# A nanobody against an AlpA family phage regulatory protein

This site on the AlpA family phage regulatory protein from *Paraburkholderia* mixes exposed nonpolar side chains with charges of both signs. A binder has to cover the oily patches while accommodating the acids and bases around them.

Target sequence: MSAAQSAPRASLPSEGFVCRNQLLEVIPFSASTLARRVADGSFPKPIRVSKRLNAWNVRDVRAFIDSLDANA

Starting nanobody (VHH): QVQLVESGGGLVQAGGSLRLSCAASGRISSNEIFGWFRQAPGKEREIVGAIFVVVGEIYYADSVRGRVTISRDYAQNTVYLQMNSLKPEDTAVYYCAALDSSRRGQDAYDEDGWYWGQGTQVTVSS

In silico complex, binder last:
Amino acid sequence: MSAAQSAPRASLPSEGFVCRNQLLEVIPFSASTLARRVADGSFPKPIRVSKRLNAWNVRDVRAFIDSLDANA
Amino acid sequence: QVQLVESGGGLVQAGGSLRLSCAASGRISSNEIFGWFRQAPGKEREIVGAIFVVVGEIYYADSVRGRVTISRDYAQNTVYLQMNSLKPEDTAVYYCAALDSSRRGQDAYDEDGWYWGQGTQVTVSS
């Protein structure tokens, strides 16, 4: 197993929800960067499933990714 | 339009096992998270675990980790909670809940964005 090979680069599913760990496989943020950007509004807010579990609608994440491509 | 019906609760001695079922009616393709929650008398409702349907990720709360398993039967639109090594502290009403993929983070509340079953009582005697 190579260092890059715990899994193929995860792709974002076409619909549904992702948890934080899955999101961090797709978006190049640290966990702390994700938390800061959610708090300051520069990344979409999650649905709070519980005190310790958040879920992001894939449509919001995809819109964020698409906005980066348009500006990059 | 999802209706959730829990079953499988009951009285069990400490150390025993139960399997709870949550049968979902209606078309399920829009329900993308199923969760099991519980509420003991006088306590806040707490998560037991959840499955993110499309990606297959399963979350377990620390208080039950290693003692519970969530599984799904896609053909019957049913989610299960297998509970082993039950303790008196597991005594609670257990709820199944579902969140469909149309919900977004901006205006969703747990109660507003979720379908909830009516609950099934689990009582663990010492």

Residues are numbered sequentially along each chain, not by an antibody scheme. All structures and binding outcomes here were computed, and none was measured.

The nonpolar surface included target F17 and V18 in a loop and I47, V49 and L53 on strands, with E15, R59 and D60 among the nearby charges. The starting nanobody approached it with all three CDRs and part of its framework. Each round made substitutions in the working design, the best one up to that point.

## Round 1: E57→V, R104→P and D110→E

Together, binder substitutions E57→V, R104→P and D110→E were expected to leave affinity intact, and were not kept. Valine barely reached target Q22, which E57 had lain against, and position 110 lost its marginal contact. Proline gave up R104's salt bridge to target D60, but also its proximity to the like-charged R59. Binder S101 settled against target G16 and F17, so gains and losses may have cancelled.

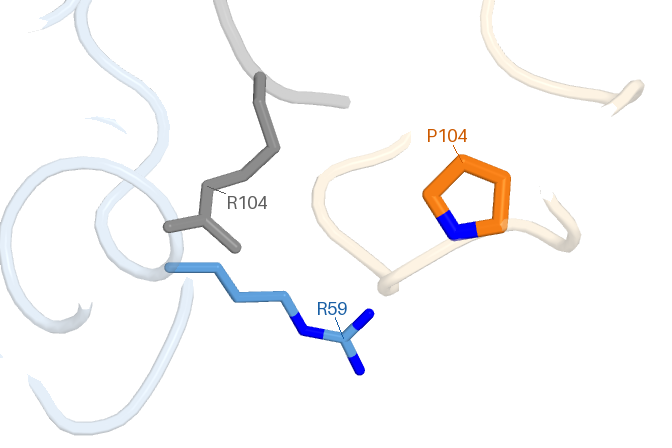
R104→P near target R59, with the old binder overlaid on the new pose (old side chain gray, new one orange, target residues blue). These views use one predicted model apiece and draw its polar contacts as dashes; the text goes by what most predictions agree on, which may be fewer bonds.

## Round 2: G105→E

G105→E in binder CDR3 was predicted to be no change from the working design, and was set aside. Glycine had only grazed target K45, P46, I47 and D60, and glutamate found no lasting partner. Elsewhere, binder E32 lost its contacts with target E15, G16 and F17, while binder N31 and S101 moved against those residues.

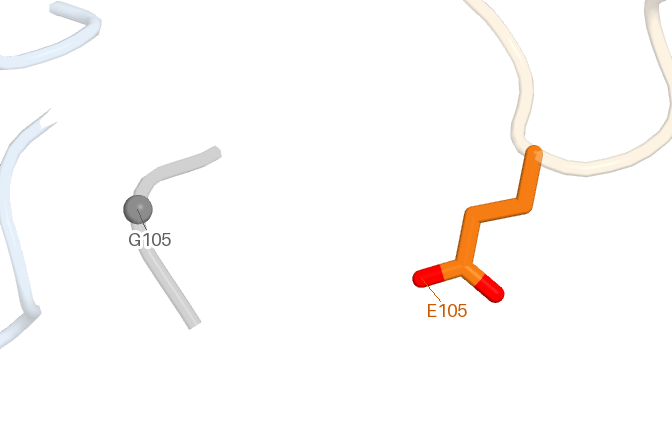
G105→E, with the old binder overlaid on the new pose and no target residue close enough to draw.

## Round 3: E32→G

Introduced into CDR1, E32→G produced a large gain in predicted binding and was carried forward. Binder E32 had rested on target G16 and F17, with its carboxylate near that of E15. Glycine merely brushed F17, and binder N31 came to lie against E15. Removing an acid from beside another acid probably helped, although the loss of that close approach in round 2 had brought no net benefit.

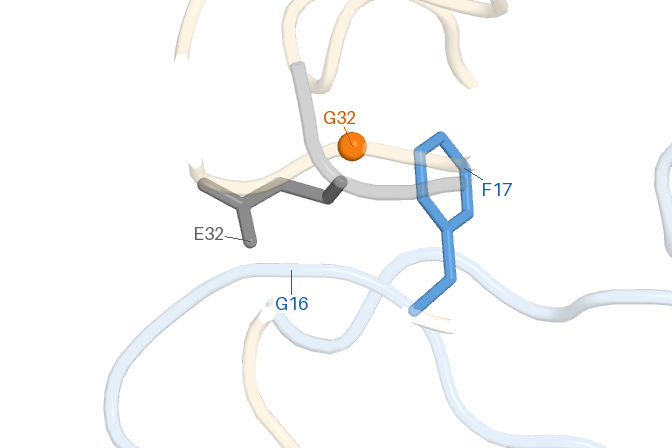
E32→G beside target G16 and F17.

## Round 4: G32→T, D100→G and G105→V

Binder substitutions G32→T, D100→G and G105→V were expected to lower affinity sharply, and were dropped. None of the new residues held a contact. The backbone hydrogen bond that G105 had by then formed to target D60 disappeared, as did the one from binder R103 to target N57. The salt bridge to D60 passed from binder R104 to R103. CDR3 seemed to have rearranged, but no single substitution could be blamed.

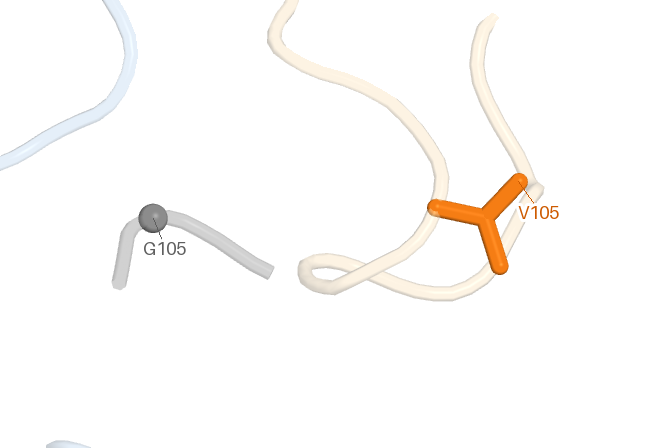
G105→V, with the old binder overlaid on the new pose and no target residue within drawing range.

## Round 5: R103→S

For R103→S in binder CDR3, the prediction was no change, and arginine stayed. Both residues hydrogen-bonded to target N57 through the backbone, which likely explains why the long, charged side chain was dispensable.

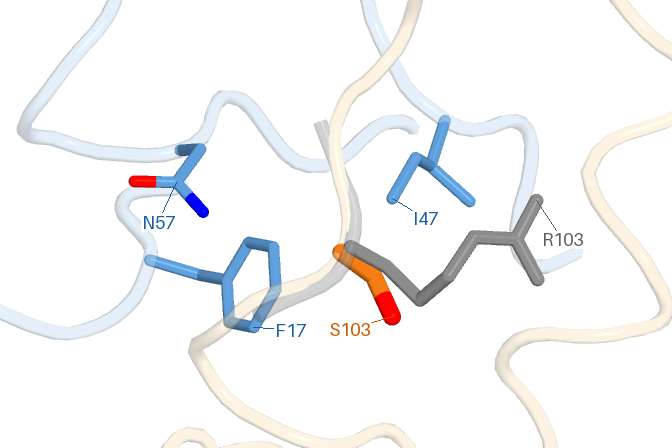
R103→S with target F17, I47 and N57.

## Round 6: V54→A

In CDR2, V54→A produced a gain in predicted binding and joined the working design. Binder V54 had pressed against the charged target E15, whereas alanine met P13. A methyl group against a proline ring is a good nonpolar match, and the smaller residue may have fitted this loop more easily.

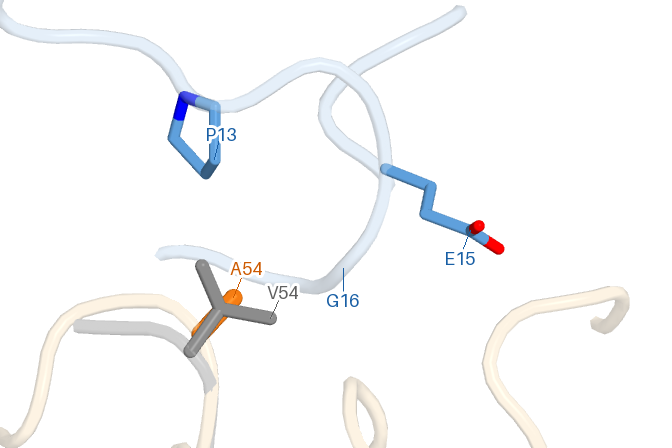
V54→A beside target P13, E15 and G16.

## Round 7: I33→L

I33→L in binder CDR1 was expected to preserve affinity, and was not adopted. Leucine kept isoleucine's contact with target F17 and also reached V49. Either aliphatic shape apparently suited this nonpolar patch, and the extra contact brought no evident advantage.

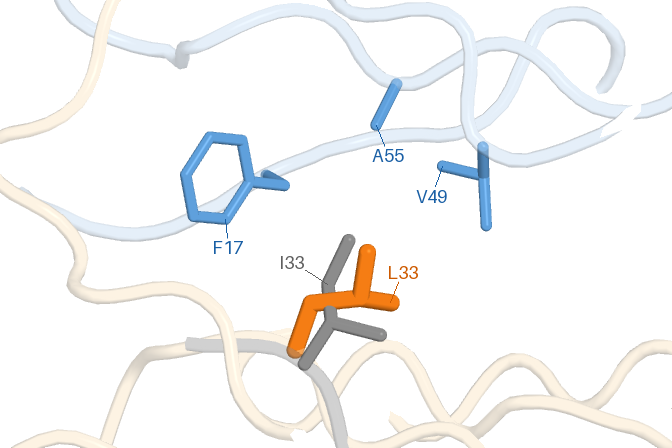
I33→L with target F17, V49 and A55.

## Round 8: L99→N, S101→A and G105→R

The CDR3 combination L99→N, S101→A and G105→R was a predicted regression from the working design, and was discarded. Asparagine still touched target F17 and I47, but put a polar amide where leucine had matched their nonpolar surfaces. Alanine kept the backbone bond to target N57 and lay against G16 and F17, yet lacked the hydrogen bond that S101 was by then making to E15. Arginine found no stable partner, and binder D62 lost a salt bridge to target R52. Any of these could have contributed.

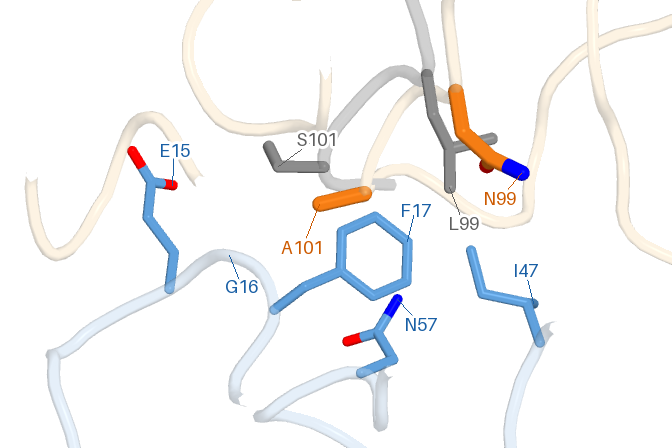
S101→A and L99→N among target E15, G16, F17, I47 and N57.

## Round 9: R103→S

Tried again with A54 in place, R103→S produced no net change in predicted binding and was not kept. The binder's backbone bond to target N57 again survived, supporting the view that it did not need arginine.

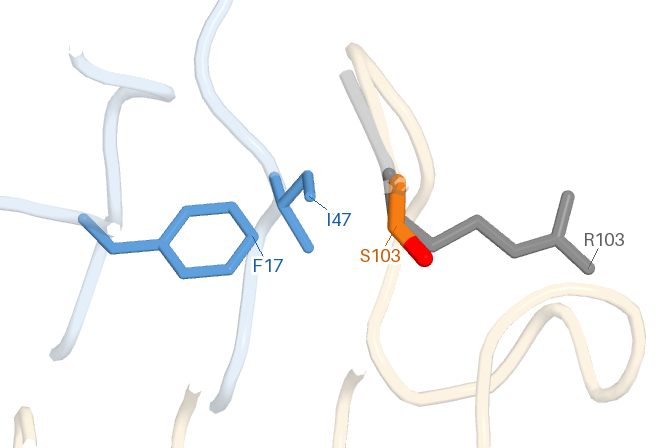
R103→S near target F17 and I47.

## Round 10: F52→G, S101→E and S102→T

Binder substitutions F52→G, S101→E and S102→T were expected to weaken binding greatly, and were dropped. The complex could not be modelled reliably, so only the old contacts offered clues. Glycine removed a ring that had spanned target F17, V18, C19, L53 and A55. Glutamate put an acid where serine had bonded to the acidic target E15. Binder S102 had only skimmed target N57 and R59, making the other two changes likelier, though unproven, causes.

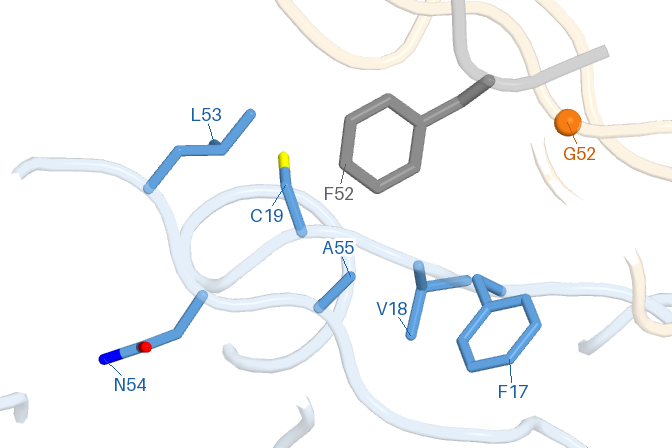
F52→G with target F17, V18, C19, L53, N54 and A55.

## Round 11: Q106→G

Q106→G in binder CDR3 came out level with the working design in the prediction, and was set aside. Glutamine had made glancing contact with target K45 and D60, and glycine did likewise with K45 and P46. The amide side chain appeared to contribute little.

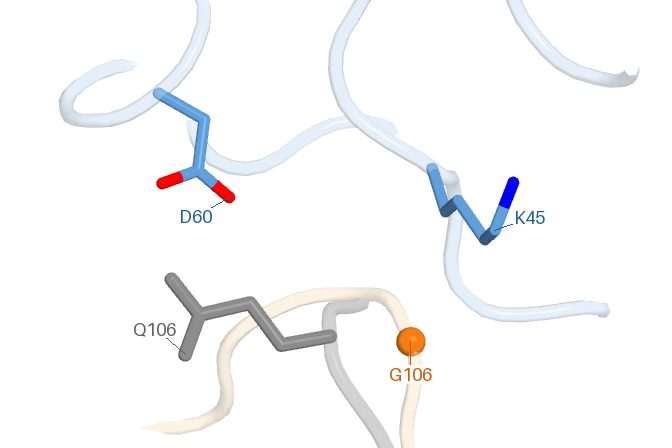
Q106→G near target K45 and D60.

## Round 12: S101→I

Placed alone in CDR3, S101→I produced a loss in predicted binding, and serine stayed. Isoleucine leaned on target F17 but lost both the hydrogen bond to E15 and the backbone bond to N57. Alanine had kept the latter, so the branched bulk may have displaced the binder's backbone.

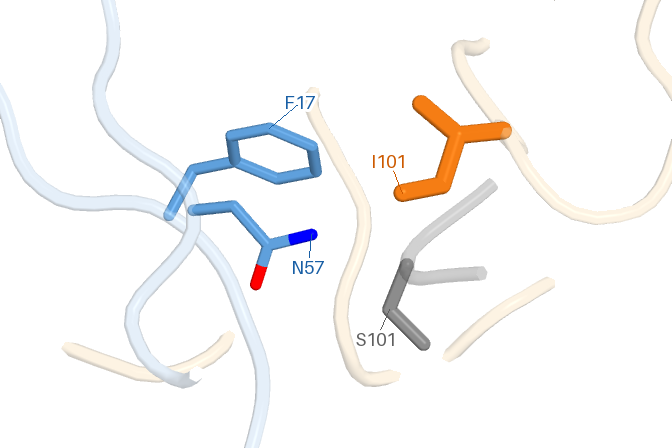
S101→I near target F17 and N57, with the old binder overlaid on the new pose.

## Round 13: G56→D

G56→D in binder CDR2 was expected to leave affinity unchanged, and was not retained. Neither residue engaged the target consistently, so the added charge probably remained in solvent.

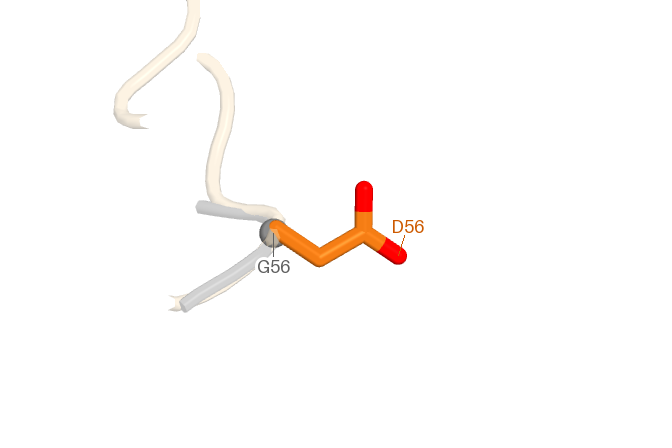
G56→D, with no target residue near enough to show.

## Round 14: I33→W, A54→I and V55→L

The binder combination I33→W, A54→I and V55→L was a large predicted regression, and was discarded. No trustworthy pose emerged. All three substitutions enlarged residues already touching the target: I33 at F17, A54 at P13, and V55 at P13 and Q22. Crowding was plausible, and would agree with the earlier preference for alanine over valine at 54, but the effects could not be separated.

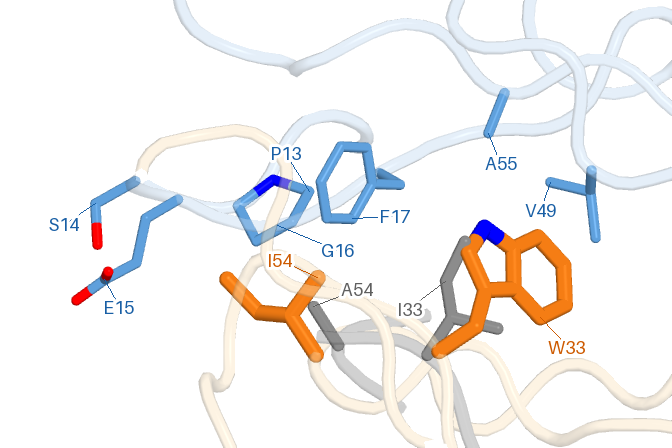
I33→W and A54→I, with the variant laid onto the earlier pose beside target P13, S14, E15, G16, F17, V49 and A55.

## Round 15: G32→M

In CDR1, G32→M produced no net change in predicted binding, and glycine stayed. Methionine made no persistent contact where glycine had brushed target F17. Binder N31 lost a hydrogen bond to target E15 and R103 its bond to N57, while S101 gained one to the backbone of target G16. Tolerance of this long, neutral residue suggested that round 3 owed more to removing charge than bulk.

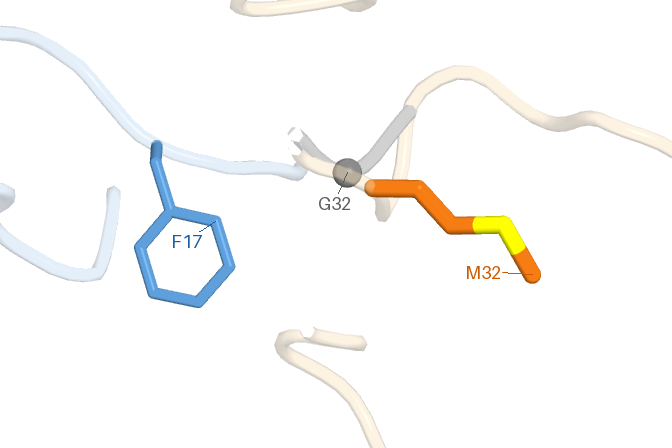
G32→M near target F17.

## Round 16: N31→L, V55→L and Q106→G

Together, binder substitutions N31→L, V55→L and Q106→G were expected to raise affinity, and all were carried forward. L31 gave up asparagine's hydrogen bond to target E15, and L55 kept valine's contacts with P13 and Q22. G106 formed a backbone-to-backbone hydrogen bond with target P46, and binder R103 came against target I47. Glycine's flexibility may have allowed this fit, but Q106→G alone had been neutral, so the credit belonged to the combination.

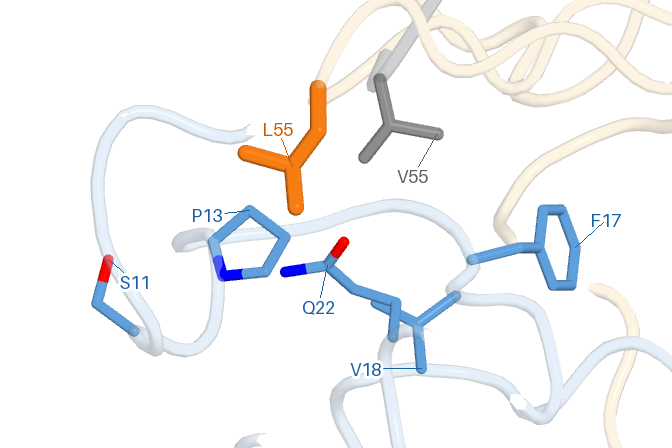
V55→L among target S11, P13, F17, V18 and Q22.

## Round 17: F52→V

F52→V in binder CDR2 was a large predicted step back from the working design, and phenylalanine stayed. Valine still touched target F17 but no longer reached V18, C19, L53 or A55. New contacts from binder L55 to target V18 and binder E57 to target Q22 did not compensate. The patch seemed to need a broad side chain, consistent with the result for the glycine-containing variant in round 10.

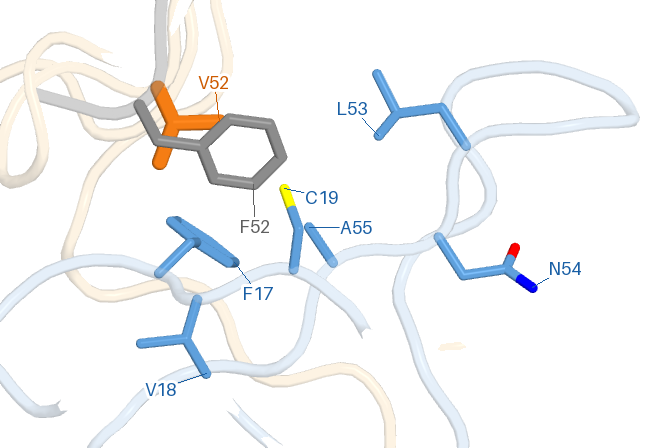
F52→V with target F17, V18, C19, L53, N54 and A55.

## The resulting design

The best design came from round 16 and carried N31→L, E32→G, V54→A, V55→L and Q106→G. Its interface was modelled with confidence, and its predicted binding was far better than that of the starting nanobody.

Final sequence: QVQLVESGGGLVQAGGSLRLSCAASGRISSLGIFGWFRQAPGKEREIVGAIFVALGEIYYADSVRGRVTISRDYAQNTVYLQMNSLKPEDTAVYYCAALDSSRRGGDAYDEDGWYWGQGTQVTVSS

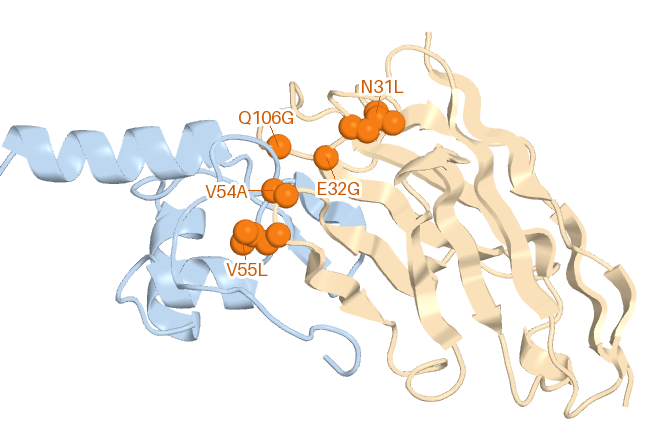
The whole final complex, with the target pale blue, the binder pale orange and side chains that differ from the start as orange spheres.

## What this target wants from a binder

The predictions favor a nonpolar centre, with the broad ring of binder F52 across target F17, V18, C19, L53 and A55. Around it, isoleucine or leucine at binder 33 suited target F17, and binder L99 covered target F17 and I47. Binder Y59, W114 and D62 met target L53, V49 and R52 respectively, but were never varied.

Along the target's P13–F17 loop, the predictions favor a neutral residue at binder 32, a small one at 54 and an aliphatic one at 55. In CDR3 they favor serine at 101 and backbone hydrogen bonds to target N57 and, with glycine at 106, to P46. The side chain at binder 103 mattered little where tested, and the salt bridge from binder R104 to target D60 was lost in one combination without net cost.

The changes to avoid, on these predictions, are shrinking binder F52, placing an acid beside target E15, putting branched bulk at binder 101, and enlarging binder 33, 54 and 55 all at once.